Scientist: The target is an AraC effector-binding domain-containing protein from Actinomycetota, possibly just one domain of it: MQDYEVHEESRIAQVTAVVRSTLAVEEIGPWLKKSYGDIDRVLSERQAGPTGPPFARYRMLGGGRFEIEAGFPTTSPIDPVGDVGPSELPGGQVAVTVHVGPYDAMEPAYKALETWVNEHGGKVGDPWEVYFSDPSTDPAGWRTEIVQPFRPAEPELPAGDGR

The starting binder is a nanobody: QVQLVESGGGVVQTGDSLMLSCTVSGHISKRGALGWFRQTPRKQREFVAAIFVSNGSTIYGNSVKGRFTVSRDNAKNMVYLRMNSLKPEDTAVYFCAVDPWVLYSSTPVKNYLYWGQGTQVTVSS

Predicted complex (target, then binder):
Amino acid sequence: MQDYEVHEESRIAQVTAVVRSTLAVEEIGPWLKKSYGDIDRVLSERQAGPTGPPFARYRMLGGGRFEIEAGFPTTSPIDPVGDVGPSELPGGQVAVTVHVGPYDAMEPAYKALETWVNEHGGKVGDPWEVYFSDPSTDPAGWRTEIVQPFRPAEPELPAGDGR
Amino acid sequence: QVQLVESGGGVVQTGDSLMLSCTVSGHISKRGALGWFRQTPRKQREFVAAIFVSNGSTIYGNSVKGRFTVSRDNAKNMVYLRMNSLKPEDTAVYFCAVDPWVLYSSTPVKNYLYWGQGTQVTVSS
Repeated sequence: MQDYEVHEESRIAQVTAVVRSTLAVEEIGPWLKKSYGDIDRVLSERQAGPTGPPFARYRMLGGGRFEIEAGFPTTSPIDPVGDVGPSELPGGQVAVTVHVGPYDAMEPAYKALETWVNEHGGKVGDPWEVYFSDPSTDPAGWRTEIVQPFRPAEPELPAGDGR
Repeated sequence: QVQLVESGGGVVQTGDSLMLSCTVSGHISKRGALGWFRQTPRKQREFVAAIFVSNGSTIYGNSVKGRFTVSRDNAKNMVYLRMNSLKPEDTAVYFCAVDPWVLYSSTPVKNYLYWGQGTQVTVSS
């Protein structure tokens, strides 16, 4: 069993190039492969990055369906080409953990994030996964960063001093 | 938007060597892989070899390890399969394929999205 350490970070908003879709779980893998290939082509033709690893941002819709935003960070917004367009990952406070291994066993990492965020504040917006690994390496050593924006709990202040 | 064309197939004798070529048109991501598969009439497509675009690492199917070599010419956007010590059981249609972005293993057929038309290799006794 993998232990998940959660830490907070303060991040600056990150401009991205993305594609979006609404998909059932079994459609996600093939769609991601096509999407990253298409975005990589667009960025290469424009000599426009990427400036970091690919990511996927997920919103669960119920009924086994997800809204997914998949893409790469870029230095500046791109002009749209077909389904590829500019977007942004939000800045602010985030809770972060790292999953080591193949992608099919990340539920405990999300549970660790949820527990941590509930102890330190509340969720704000949708989480995303950042895929750091070189595809030629052993999948047992692959690293996936999972990022959850959150609002820190505010310290309870004494009732005002009247002024 | 990725097109693949195999060439170099033919009829050869047991023990001969043969080199297959695959011309790849279109963009190939650094996170991609280029693979060779083969198929006989009564069997599913079998993994032969793959090369990763990022660093040129290679993987081979057990039945060809030590006899076949996959390589790539980045400047010409070509991938090659050198087949040495050919046996009658190597007789098949050989396919070039691209996984545009490796997320999982690069040996399953299902993980390759773009395919060539295939080239026949026949190894006589």

How does it sit?

Colleague: All structures and binding outcomes here are computed predictions, not measurements. Numbering runs sequentially along each chain, without an antibody scheme. In the binder's CDR3 loop, Trp101 lies against target Lys33, Tyr36, Asp40, Pro54 and Phe72, while Asp99 forms a salt bridge with that lysine. CDR1 meets target helix residues Asp40 and Arg41, and CDR2 meets a target loop at Pro135 and Ser136.

Scientist: With Arg31Asn in CDR1, is binding tightened or loosened?

Colleague: Tightened, by the look of the prediction, so this becomes the current lead. Position 31 loses its hydrogen bond to the target's Ser133 backbone but stays against Pro135, and binder Leu103 gains contact with target Tyr36. A shorter, neutral side chain may let the loops settle better.

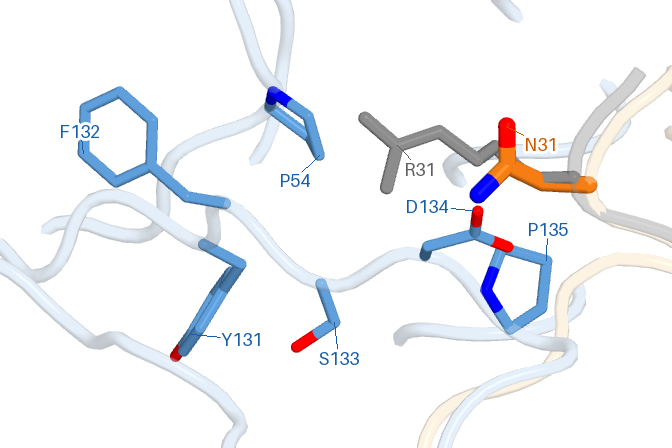
Arg31Asn near target Ser133 and Pro135, with the old side chain gray, the new one orange and target residues blue. Throughout, dashed lines are the polar contacts of just the one model drawn; the discussion ignores those that don't recur across predictions.

Scientist: Does Ser29Asn, also in CDR1, hurt or help?

Colleague: It is predicted to hurt badly. Serine rests against target Asp40, and with asparagine no reliable pose emerges. Room there may be limited.

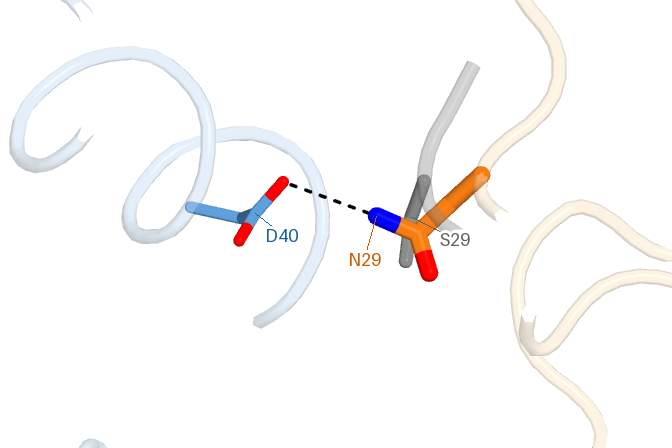
Ser29Asn beside target Asp40.

Scientist: Would Lys30Arg/Tyr104Pro/Pro108Ile, spanning CDR1 and CDR3, make binding worse or better?

Colleague: Far worse, as modelled, with no dependable placement. Of the original residues, only Tyr104 steadily touches the target, at Gly29, Lys33 and Tyr103, but this trial cannot single out a cause.

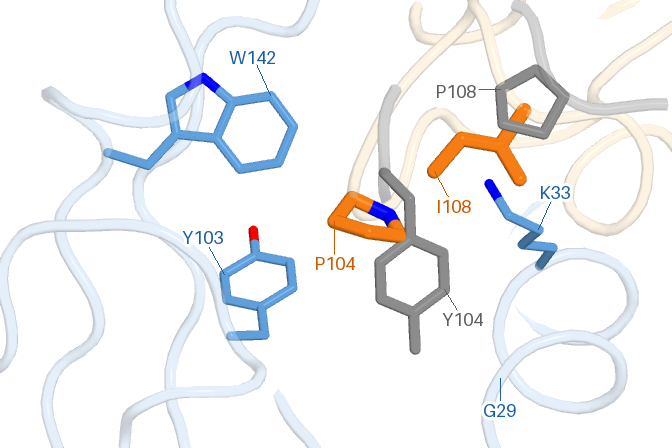
Tyr104Pro and Pro108Ile with target Gly29, Lys33, Tyr103 and Trp142.

Scientist: Does Lys30Arg/Phe52Leu/Tyr104Pro tighten or loosen binding?

Colleague: Seemingly neither, in the prediction. Arg30 gains a salt bridge to target Asp40 and a hydrogen bond to Ser44. Pro104 keeps target Tyr103 and trades Gly29 and Lys33 for Trp142. In CDR2, Leu52 keeps target Pro135, but both it and Asn55 lose target Ser136. Gains and losses may cancel.

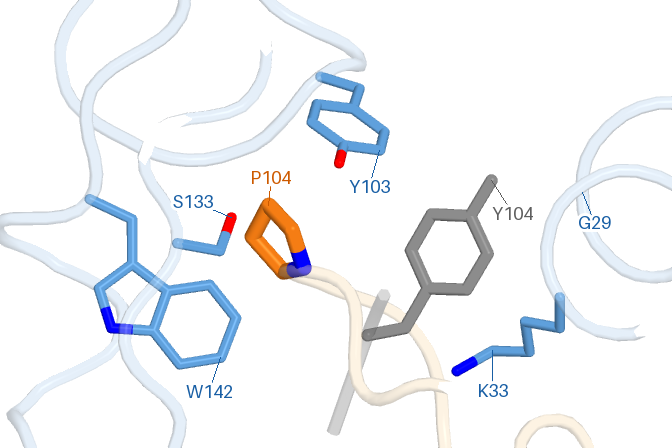
Tyr104Pro among target Gly29, Lys33, Tyr103 and Trp142.

Scientist: Say whether Lys30Arg alone hurts or helps.

Colleague: Neither, as computed. Lysine has no steady partner, whereas arginine pairs with target Asp40, hydrogen bonds to Ser44 and touches Pro50. Meanwhile binder Leu113 loses target Lys33. New polar contacts need not pay, since they displace water.

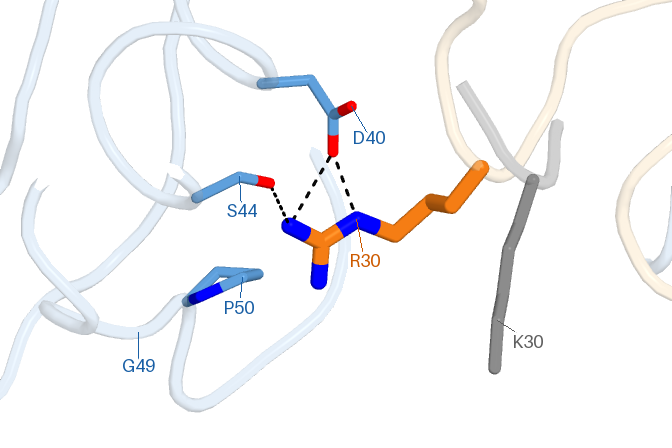
Lys30Arg near target Asp40, Ser44 and Pro50.

Scientist: Would Lys30Arg/Tyr104Pro bind worse or better?

Colleague: Better, the prediction says, and both swaps join the current lead. Arg30 again engages target Asp40, Ser44 and Pro50, adding a backbone hydrogen bond with Asp40. Pro104 lies against target Tyr103 and Trp142, and binder Leu103 reaches target Tyr131, though Phe52 loses target Ser136 and Val102 loses target Pro135. Since arginine alone is neutral, proline appears to make the difference, perhaps by stiffening CDR3. The comparison also suggests that Phe52Leu cancels this gain.

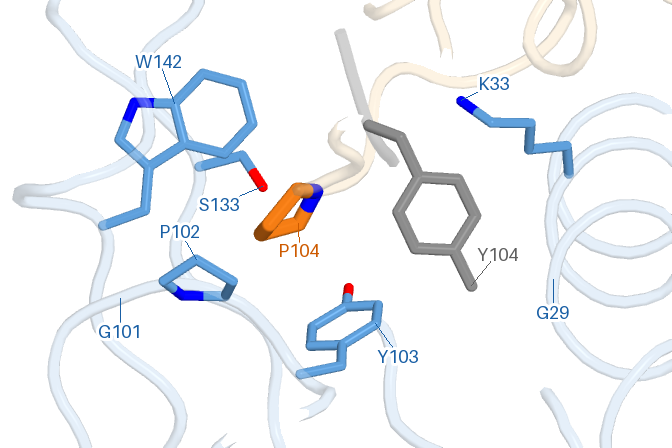
Tyr104Pro with target Lys33, Tyr103 and Trp142.

Scientist: With Ser54Asp/Tyr114Phe, is binding tightened or loosened?

Colleague: Greatly loosened, as predicted, leaving no trustworthy pose. Ser54 in CDR2 only grazes target Pro135, and Tyr114 in CDR3 grazes target Lys34. Such faint contacts don't explain the loss.

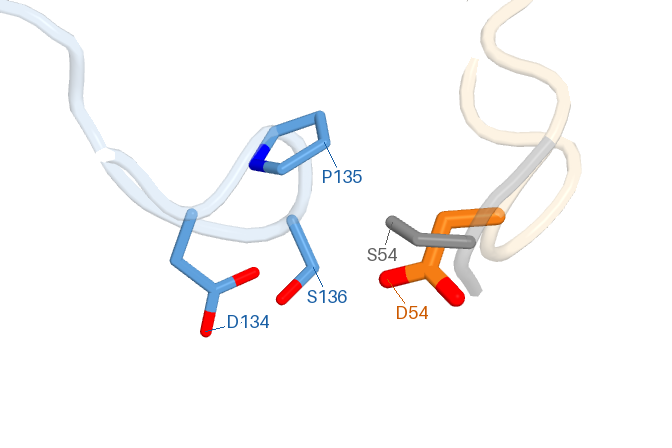
Ser54Asp beside target Asp134, Pro135 and Ser136.

Scientist: Does Arg30Glu/Asp99Gly/Leu103Phe hurt or help?

Colleague: It hurts predicted binding severely, and the pose becomes uncertain. The swaps remove the salt-bridge partners of target Asp40 and Lys33, and enlarge a leucine nestled among target Leu32, Tyr36, Tyr103 and Tyr131. Any of these could matter.

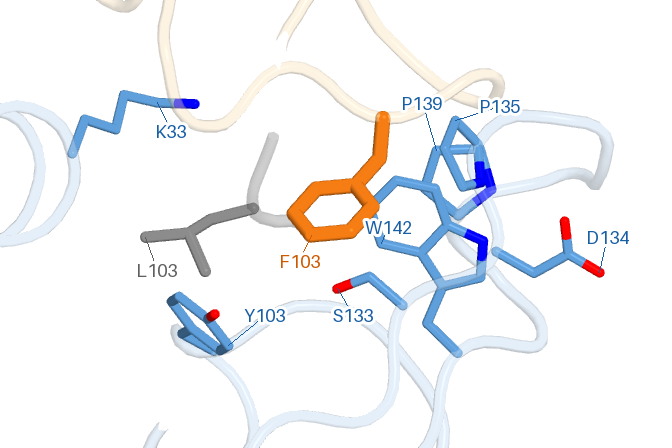
Leu103Phe laid onto the earlier pose, near target Lys33, Tyr103 and Trp142.

Scientist: Would Val102Leu in CDR3 make it worse or better?

Colleague: Worse, as modelled. Leucine keeps target Trp142 and adds Pro135, but binder Ser29 loses its contact with target Asp40, and Arg30 loses its salt bridge. The extra bulk may nudge CDR1 away from the helix.

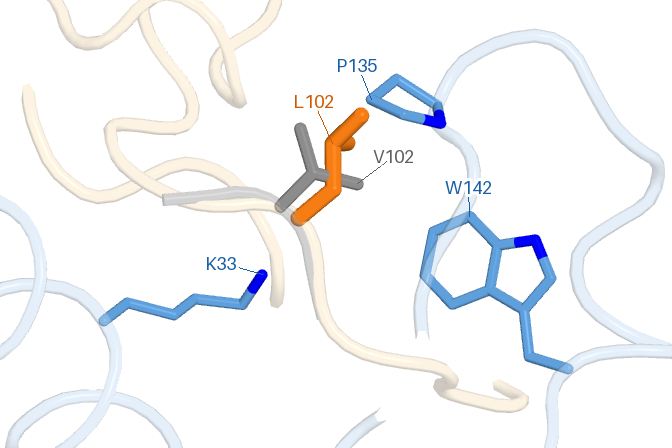
Val102Leu with target Lys33, Pro135 and Trp142.

Scientist: Does His27Lys/Phe52Leu tighten or loosen the hold?

Colleague: It is expected to loosen it. His27 in CDR1 hydrogen bonds to target Asp40 and touches Arg41; lysine holds neither, perhaps repelled by that arginine. Binder Ser29 and Arg30 also lose packing. Leu52 retains target Pro135, and Ser106 gains target Pro102 and Asp104, evidently without compensating.

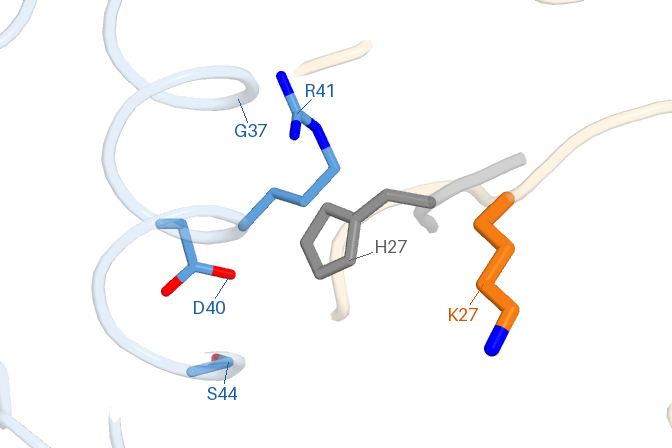
His27Lys near target Asp40 and Arg41.

Scientist: Say whether Ser57His in CDR2 hurts or helps.

Colleague: Neither, by prediction, so serine stays. Histidine leans on target Pro135 and Ser136, which serine only brushes, but the added contact brings no clear benefit.

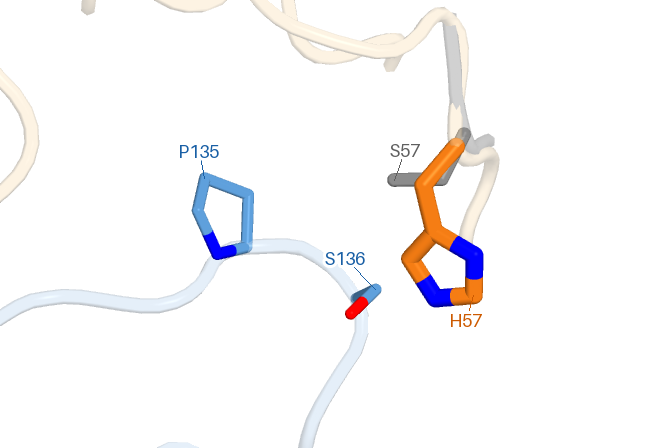
Ser57His beside target Pro135 and Ser136.

Scientist: Would Arg30Trp/Leu103Phe/Pro104Asp be worse or better?

Colleague: Far worse in computed binding, with no settled pose. It removes the charge pairing with target Asp40, enlarges the leucine beside target Tyr36, and puts an acid where proline meets target Tyr103 and Trp142. Their effects can't be separated.

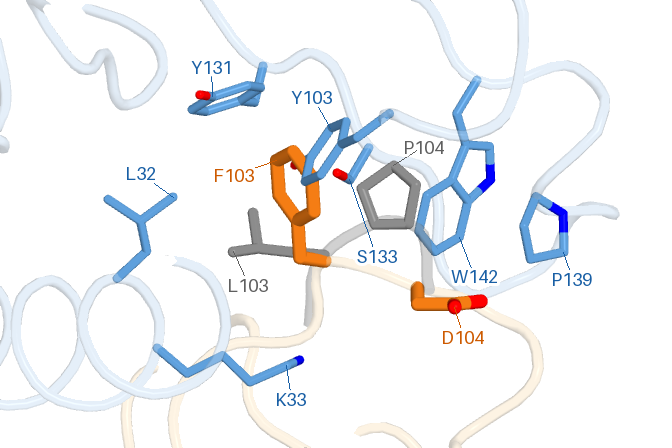
Leu103Phe and Pro104Asp laid onto the earlier pose, near target Tyr103, Tyr131 and Trp142.

Scientist: With Asp99Leu/Asn111Arg/Leu113Ile, is binding tightened or loosened?

Colleague: Sharply loosened, judging by the prediction, which cannot place the binder reliably. All three original CDR3 residues touch target Lys33. Removing its acidic partner while adding a positive neighbour plausibly makes that patch unfavorable.

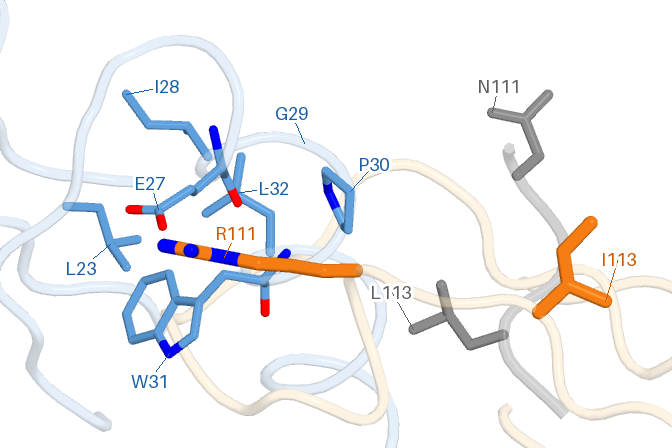
Leu113Ile and Asn111Arg laid onto the earlier pose, near target Glu27, Gly29 and Pro30.

Scientist: Does Arg30Glu/Pro104Val/Tyr114His hurt or help?

Colleague: It hurts greatly, as modelled, and no convincing complex forms. Glutamate could repel target Asp40, and valine lacks the ring that meets target Tyr103 and Trp142. Binder Tyr114 has only a glancing contact with target Lys34 to lose.

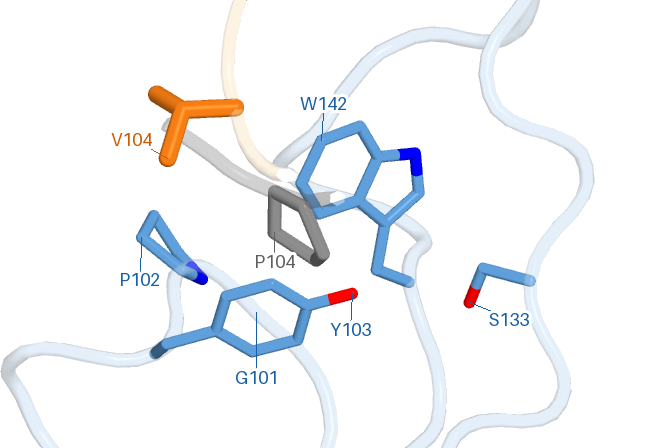
Pro104Val near target Tyr103 and Trp142.

Scientist: Would Ser29Thr/Phe52His/Leu113Lys make binding worse or better?

Colleague: Much worse is the prediction, with the placement in doubt. Threonine adds bulk beside target Asp40, and histidine adds polarity against target Pro135. Lysine replaces a leucine lying on target Pro30, Lys33 and Lys34, where like charges may repel.

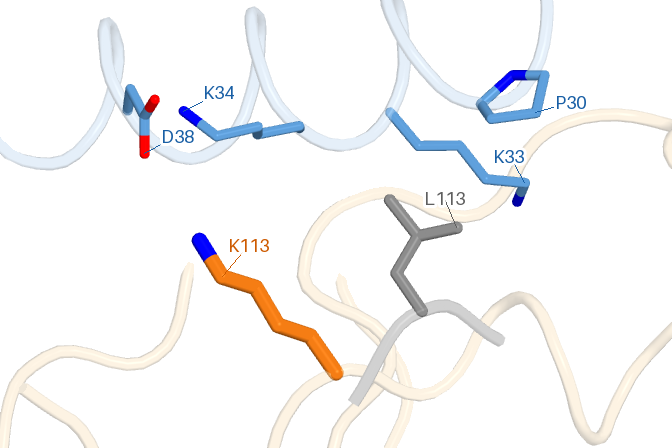
Leu113Lys with target Pro30, Lys33, Lys34 and Asp38.

Scientist: Does Pro104Ile tighten or loosen binding?

Colleague: It loosens predicted binding drastically, leaving no credible pose. Isoleucine is also nonpolar, so greasiness against target Tyr103 and Trp142 seems insufficient. Proline's compact shape or backbone constraint probably matters.

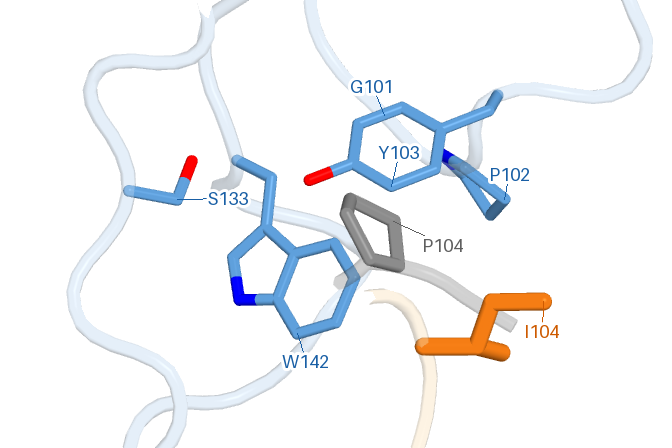
Pro104Ile near target Tyr103 and Trp142.

Scientist: Say whether Asn55Gly/Ser105Gly/Pro108Ile hurts or helps.

Colleague: It is predicted to help greatly, and becomes the current lead. In CDR3, previously unengaged position 105 forms a backbone-to-backbone hydrogen bond with target Pro139, which Ile108 now skims. Gly55 gives up a faint CDR2 contact with target Ser136. Binder Asn31 gains a hydrogen bond to target Ser133, while Phe52 and Ser54 reach target Pro139 and Pro135 respectively, although binder Arg30 and Leu103 shed some packing.

Glycine may let the backbone approach the target loop, but no swap is isolated. Context seems to matter, since Pro108Ile with Lys30Arg/Tyr104Pro fares very poorly without the glycines.

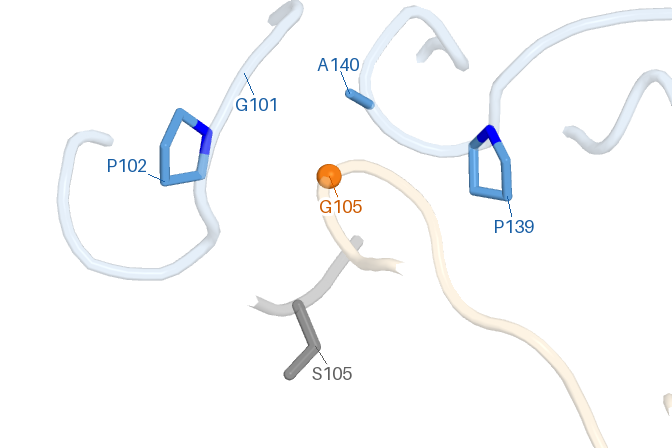
Ser105Gly near target Pro139 and Ala140, with the old binder laid onto the new pose.

Scientist: Which design is best overall?

Colleague: The one carrying Lys30Arg/Arg31Asn/Asn55Gly/Tyr104Pro/Ser105Gly/Pro108Ile, which has a confidently modelled interface and far better predicted binding than the start: QVQLVESGGGVVQTGDSLMLSCTVSGHISRNGALGWFRQTPRKQREFVAAIFVSGGSTIYGNSVKGRFTVSRDNAKNMVYLRMNSLKPEDTAVYFCAVDPWVLPGSTIVKNYLYWGQGTQVTVSS

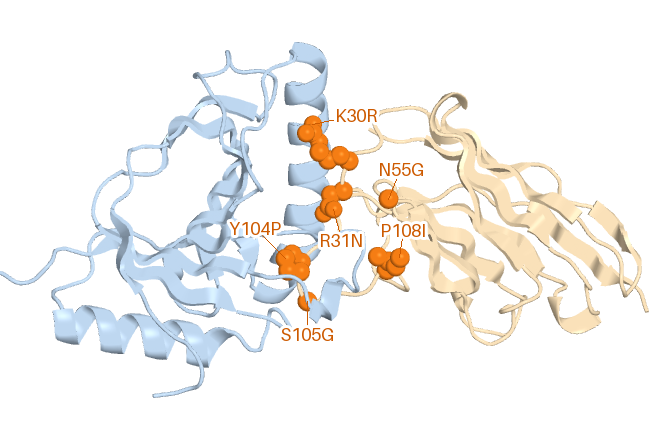
The whole final complex, with the target pale blue, the binder pale orange and side chains that differ from the start as orange spheres.

Scientist: What does this target want from a binder?

Colleague: Along its helix, the predictions favor a large aromatic at binder position 101, flanked by leucines at 103 and 113, with an acid at 99 to meet target Lys33. That rests on contacts and combined swaps, as none is varied alone. Around target Asp40, they favor His27, a small Ser29 and a positive Arg30.

Against the target's loops, they favor Asn31 for hydrogen bonding to target Ser133, and aromatic Phe52, compact Val102 and rigid Pro104 around target Trp142. The backbones of binder Gly105 and Ser106 pair with target Pro139 and Ala140.

They disfavor extra bulk at binder positions 29 and 102, and isoleucine in place of Pro104. Less certainly, they warn against an acid facing target Asp40 and positive charges beside target Lys33, Lys34 or Arg41.